The target is a UBN2_3 domain-containing protein from rosids, possibly a single domain of it.

Target sequence: MSSKSVTTIDFNDTLYLHPSDTPGVNLVNEQLIGNENYGVWSRSMLIALRAKNKIGFIDDYCKKPVVGSPFLDQWERYNAIVLSWIMNTVSKELFSGIVYATNAQHVWKDLKERFDKVNGSRIF

Starting nanobody (VHH), numbered sequentially like the target: QVQLVESGGGLVQAGGSLRLSCAASGSISSIATMGWYRQAPGKQRELVAAINSNGQIVYADSVKGRFTLSRDNAKNTVYLQMNSLKPEDTAVYYCNVLSDRRYWGQGTQVTVSS

Every structure here is a prediction, and each verdict on binding is computed from the modelled interface rather than measured.

The first design carries N54D in CDR2 and is strongly disfavored by the calculation. In the starting nanobody, which remains the template, Asn54 hydrogen bonds to the target's Asn26 and the backbone of its Asn88. With aspartate, no reliable complex is predicted. Aspartate has a similar shape but lacks the amide's hydrogen bond donor and adds a charge, so the site probably prefers a neutral donor.

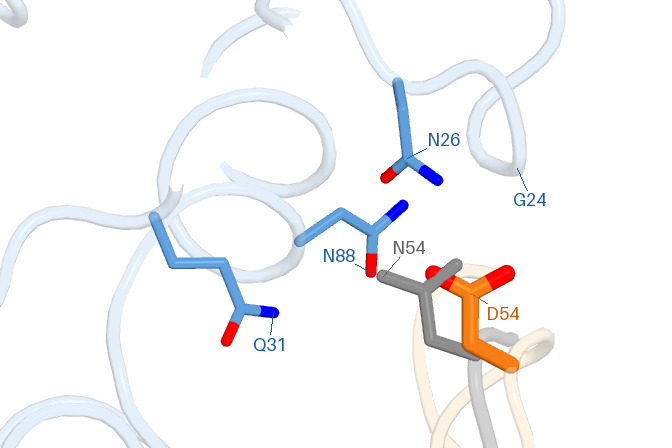
N54D laid onto the template's pose, with the old side chain in gray, the new one in orange and target Gly24, Asn26, Gln31 and Asn88 in blue. The close-ups each come from a single predicted structure, whose polar contacts are dashed; some don't hold up in repeat predictions, and the text doesn't count them.

With N54T and R101I together, computed binding falls steeply. The Asn54 amide is removed again, along with CDR3's Arg101, which forms a salt bridge with target Asp73 while lying near the like-charged Arg77. The model finds no convincing pose, and either substitution could be responsible.

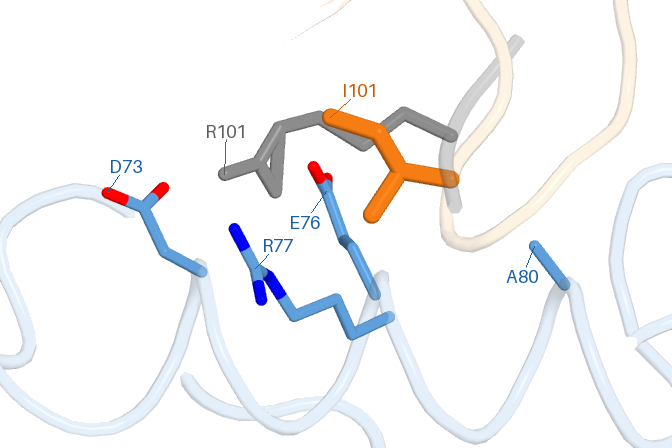
R101I beside target Asp73, Glu76, Arg77 and Ala80.

Pairing Q56N in CDR2 with S99Y in CDR3 raises computed binding. Gln56 hydrogen bonds to target Gln31, whereas the shorter Asn56 rests against target Lys92. Ser99 only grazes the target, but Tyr99 lies against its Pro23, and aromatic rings make good partners for proline. The binder's Ile31 also gains a backbone hydrogen bond to target Gly24, though Ala32 loses its packing. The credit cannot be divided, and both substitutions enter the template.

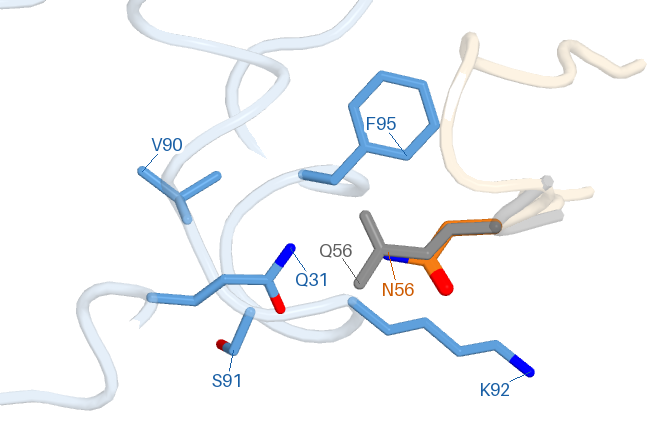
Q56N among target Gln31, Val90, Ser91, Lys92 and Phe95.

The next design, I31F in CDR1 with A50L in CDR2, is disfavored. Phe31 spreads along the target from Pro23 to Asn26, and Leu50 meets target Phe95 and Val99, which alanine hardly reaches. However, the binder's Ile31 backbone bond to Gly24 is gone, as are hydrogen bonds from its Ser53, Asn54 and Arg102. The added bulk may displace polar contacts worth more than the new packing.

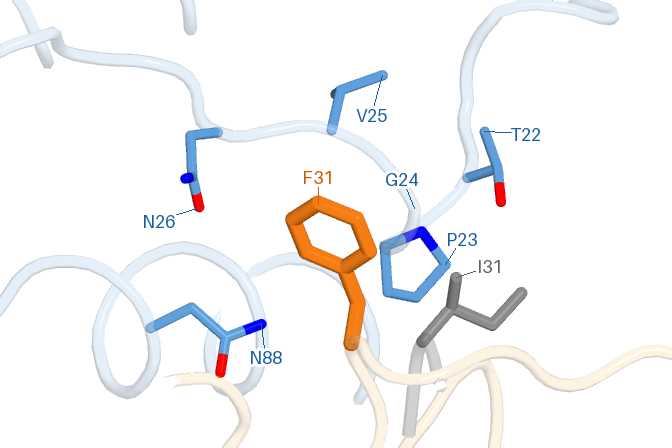
I31F against target Thr22 through Asn26, and Asn88.

N52I with L98N sends computed binding sharply down, leaving no dependable pose. In the template, CDR2's Asn52 lies against target Phe95, and CDR3's Leu98 sits among Ala80, Leu83, Ser84 and Met87 on a target helix. Burying an amide in that largely nonpolar patch is likely costly, although the branched Ile52 may contribute.

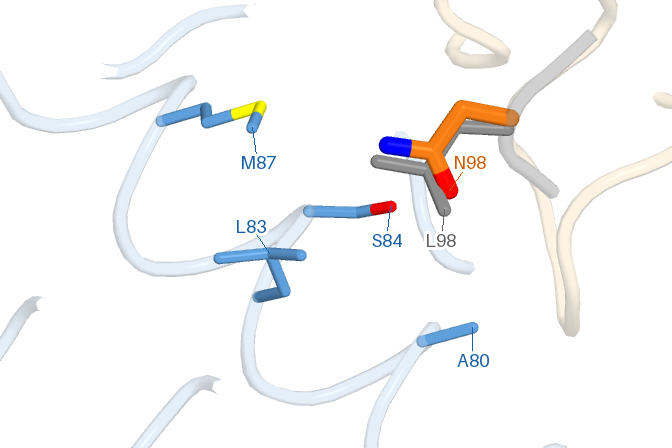
L98N laid onto the template's pose, near target Ala80, Leu83, Ser84 and Met87.

On its own, S53T in CDR2 is disfavored by the calculation. Ser53 hydrogen bonds to both target Asn88 and the Gly24 backbone, while threonine keeps only the link to Gly24. The binder's Ile31 backbone bond and Leu98's contact with target Ala80 also disappear, despite gains at Ala32 and Asn52. In this template, the extra methyl group seems to shift how the loops sit.

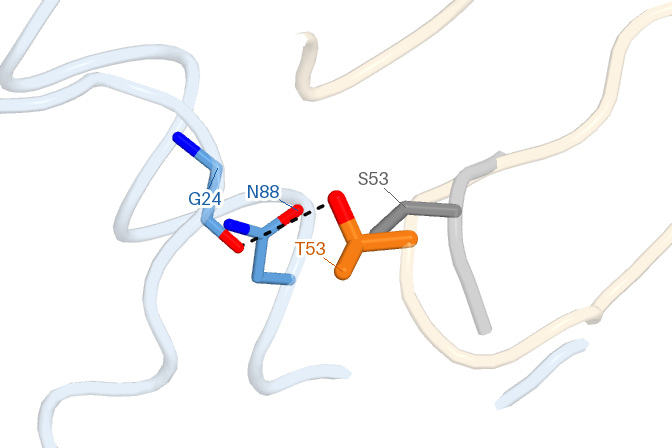
S53T next to target Gly24 and Asn88.

Computed binding goes up with T33V in CDR1. Thr33 contacts target Phe95, and valine keeps that contact while adding Met87. Exchanging a hydroxyl for a methyl preserves the shape and probably suits these hydrophobic neighbors better. The backbone bond to target Gly24 also passes from the binder's Ile31 to Ser30. This design becomes the template.

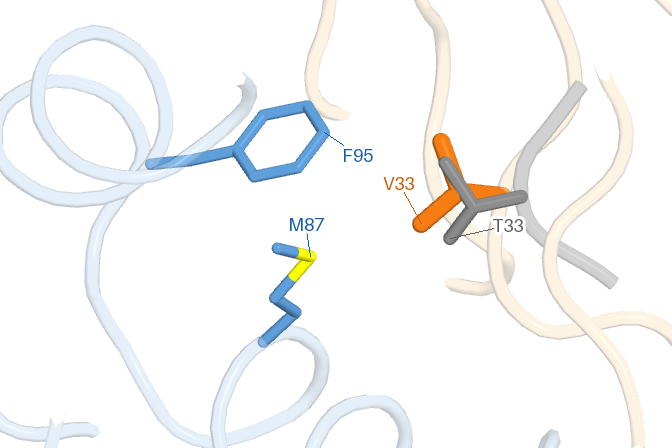
T33V with target Met87 and Phe95.

The calculation strongly disfavors the combination of S29A, A32T and R101I, and yields no trustworthy pose. In the template's CDR1, Ser29 merely brushes target Thr22, while Ala32 sits against target Ser84, where threonine may be too large. Ile101 also forfeits the salt bridge to target Asp73. The effects cannot be separated.

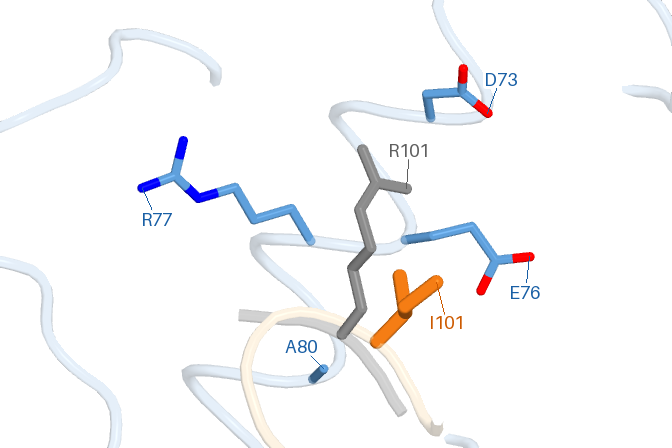
R101I near target Asp73, Glu76, Arg77 and Ala80.

V33T and Y99S, which restore starting residues, produce a large drop in computed binding. Thr33 no longer reaches target Met87. Ser99 gives up the tyrosine's packing on target Pro23 and its backbone hydrogen bond to Ser84, and the binder's Ser30 loosens from Gly24. The template's Asn56 is still present, so it is not enough to sustain the earlier gains.

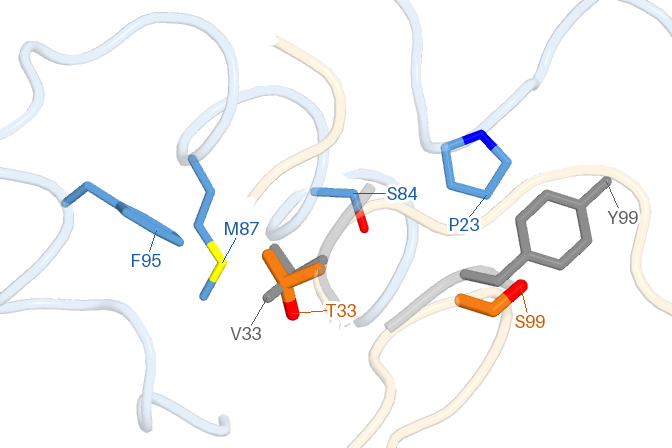
Y99S and V33T with target Pro23, Ser84, Met87 and Phe95.

A design with L98V and Y99F is heavily disfavored. Phe99 keeps the tyrosine's contacts with target Pro23 and Ser84. Val98, a carbon shorter than leucine, loses target Ala80, Leu83 and Met87 and only skims Ser84. That points to position 98 as the likelier cause, and suggests it needs reach as well as hydrophobicity.

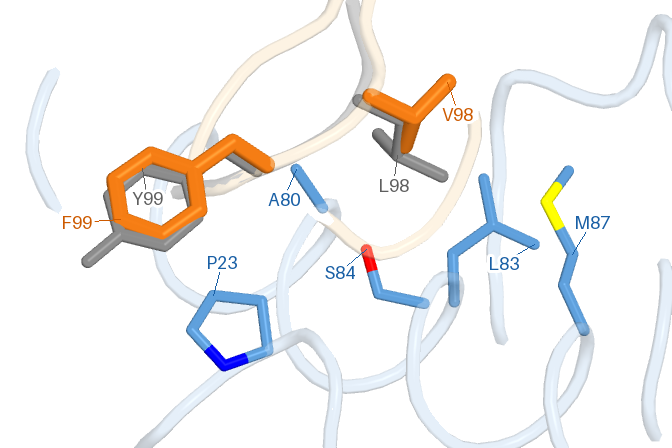
Y99F and L98V beside target Pro23, Ala80, Leu83, Ser84 and Met87.

For N56D with R101S, computed binding goes far down. Asp56 rests against target Lys92 as asparagine does, with no salt bridge appearing despite the opposite charges. Ser101 makes no stable contact, abandoning target Asp73 and Arg77, and the neighboring Asp100 loses target Ile81. Either the new charge or the disturbed CDR3 could account for the drop.

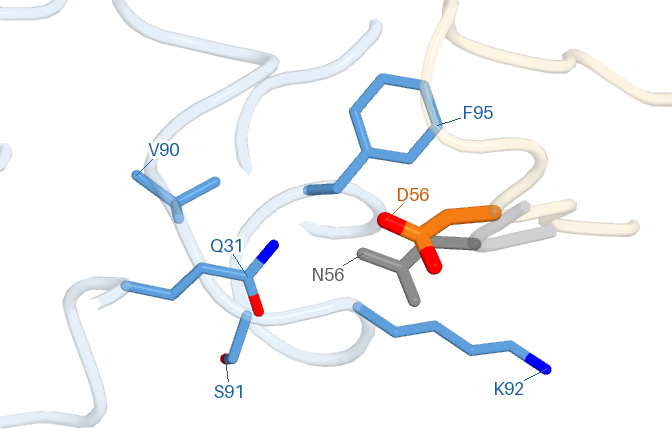
N56D among target Gln31, Val90, Ser91, Lys92 and Phe95.

Introducing leucines through A32L and N56L is strongly disfavored. Leu56 adds target Phe95 to the existing Lys92 contact. Leu32, however, loses alanine's place against target Ser84, and the binder's Ser30 lets go of Gly24 entirely. A plausible reading is that leucine does not fit at position 32 and pushes CDR1 away.

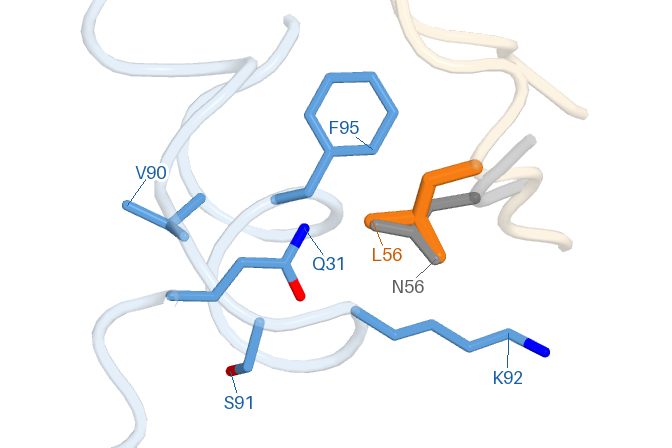
N56L with target Gln31, Val90, Ser91, Lys92 and Phe95.

Y99E, R101D and R102N together lower computed binding greatly, and no credible complex emerges. They remove the ring on target Pro23, the salt bridge to Asp73, and Arg102's hydrogen bonds to the backbone of target Val99 and Ala101. CDR3 also becomes much more acidic, which may be unwelcome near the target's Asp73 and Glu76.

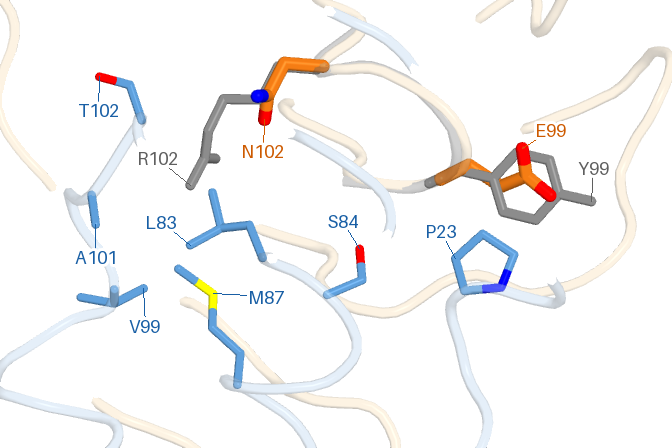
Y99E and R102N laid onto the template's pose, with target Pro23, Leu83, Ser84, Met87, Val99, Ala101 and Thr102.

The set S53D, N56D and R102Q is also disfavored by a wide margin. Asp53 loses serine's hydrogen bonds to target Gly24 and Asn88, while Asp56 simply stays against Lys92. Gln102 scarcely reaches target Ala101, where arginine bonds to the backbone, and the binder's Ser30 detaches from Gly24. Losing donors at positions 53 and 102 is a likely explanation.

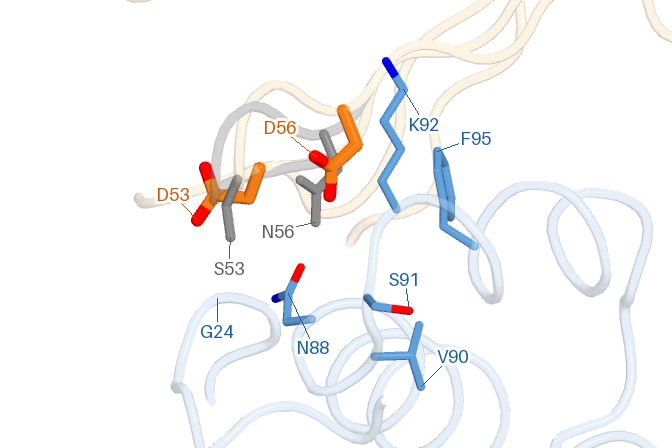
N56D and S53D near target Gly24, Asn88, Val90, Ser91, Lys92 and Phe95.

Combining S29R, S53T and R101G is favored by the calculation. Arg29 extends to target Pro19, whereas serine makes almost no contact. Thr53 now packs against target Gly24 and hydrogen bonds to both it and Asn88. Gly101 surrenders the Asp73 salt bridge but removes a positive charge beside target Arg77, which forms a salt bridge with the binder's Asp100 in this design. Since S53T alone was disfavored earlier, its effect may depend on context, or its companions may outweigh it. All three join the template.

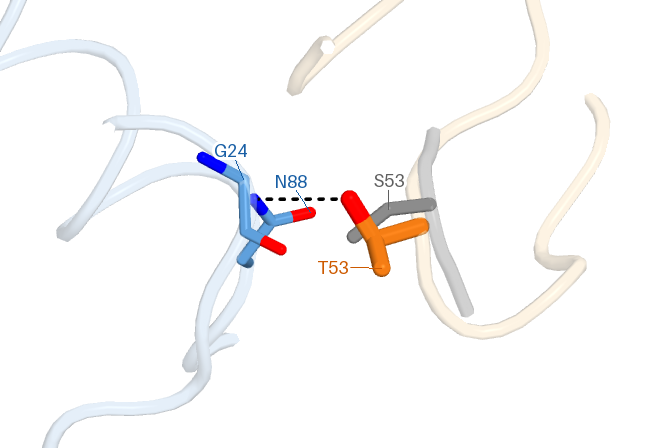
S53T beside target Gly24 and Asn88.

Y99S with D100L brings computed binding down. Leu100 picks up target Leu17 and Pro23, the residues that Tyr99 covers in the template, but loses the salt bridge to Arg77. Ser99 makes only glancing contact, and the binder's Ser30 and Arg102 both lose hydrogen bonds. Moving the hydrophobic group along by one position apparently does not compensate.

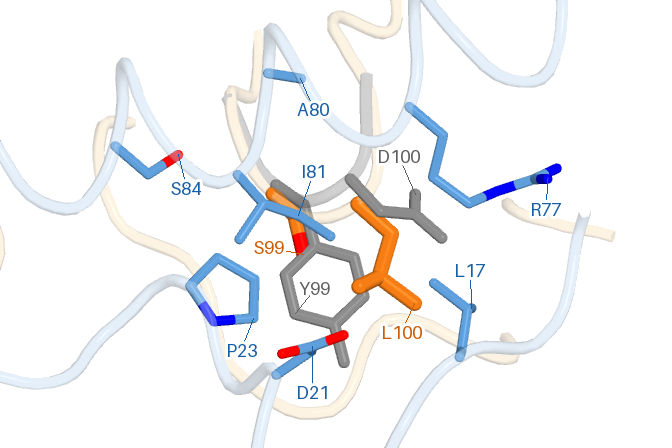
D100L and Y99S with target Leu17, Asp21, Pro23, Arg77, Ala80, Ile81 and Ser84.

The pair T53N and Y99S is disfavored. Asn53 keeps hydrogen bonds to the target's Gly24 backbone and, through its own backbone, to Asn88, but loses threonine's packing and side-chain bond to Asn88. Ser99 again leaves target Leu17 and Pro23 largely uncovered. The binder's Ser30 slips from Gly24 in every design containing Y99S, suggesting that the ring helps seat CDR1.

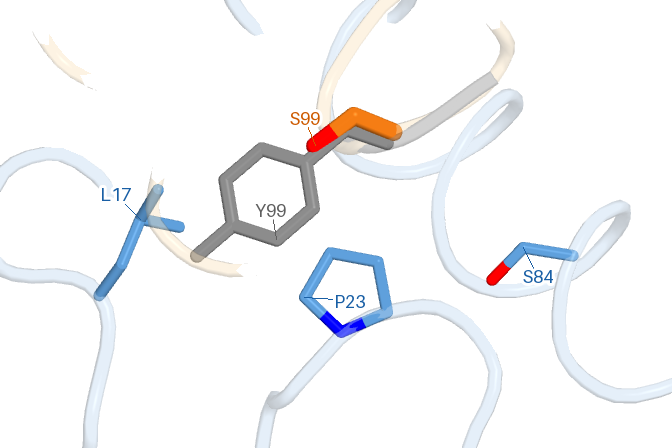
Y99S near target Leu17, Pro23 and Ser84.

With A32S, T53R and Y99L, computed binding drops markedly. Ser32 gains hydrogen bonds to target Ser84 and Asn88 but loses Pro23. Arg53 still touches target Gly24, without any of threonine's hydrogen bonds, and Leu99 keeps Pro23 but misses Leu17. The binder's Ser30 also loosens, so the new polar contacts appear insufficient to offset these losses.

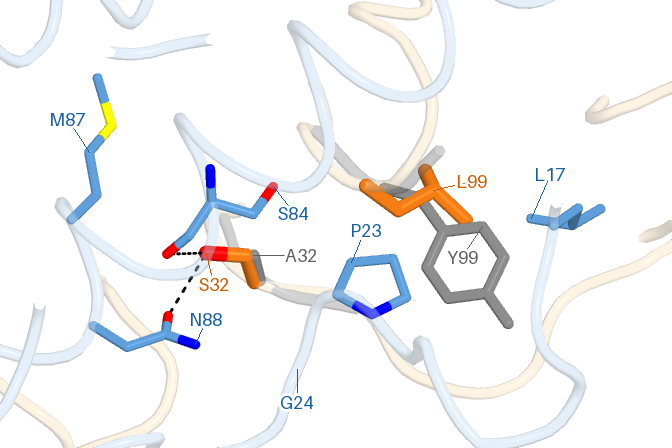
Y99L and A32S among target Leu17, Pro23, Gly24, Ser84, Met87 and Asn88.

The best design overall carries S29R, T33V, S53T, Q56N, S99Y and R101G. Its interface is confidently modelled, and its computed binding is far above that of the starting nanobody.

Final sequence: QVQLVESGGGLVQAGGSLRLSCAASGSIRSIAVMGWYRQAPGKQRELVAAINTNGNIVYADSVKGRFTLSRDNAKNTVYLQMNSLKPEDTAVYYCNVLYDGRYWGQGTQVTVSS

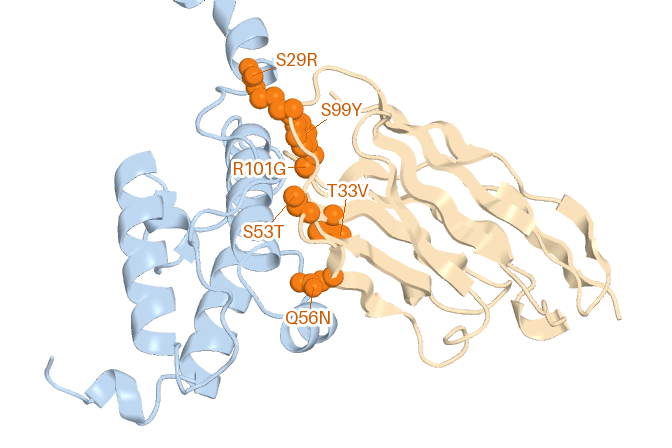
The final complex, with the target in pale blue, the binder in pale orange and side chains that differ from the start as orange spheres.

Against this target, the predictions favor well-fitted hydrophobic side chains on the helical surfaces: the binder's Leu98 against target Ala80, Leu83 and Met87, and Val33 against Met87 and Phe95. The binder's Val58 and framework Tyr37 and Leu47 extend this packing across target Phe95, Val99 and Tyr100. An aromatic ring at binder position 99, tyrosine in the best design, covers target Leu17 and Pro23, while a small Ala32 appears to let Ser30 reach Gly24.

Around target Gly24, Asn26 and Asn88, the predictions favor compact, neutral hydrogen bond donors, with serine or threonine at binder position 53 depending on context and asparagine at 54. In CDR3, Asp100 pairs with target Arg77 and Arg102 bonds to the target backbone, whereas the Arg101 salt bridge is dispensable in at least one setting.

The calculation disfavors aspartate at binder position 54. With less certainty, because the substitutions came in groups, it also argues against shorter or polar residues at 98, serine at 99, bulk at 32, charges at 53, aspartate at 56 and replacing Arg102. Extra packing that costs the hydrogen bonds around target Gly24 tends to lower computed binding.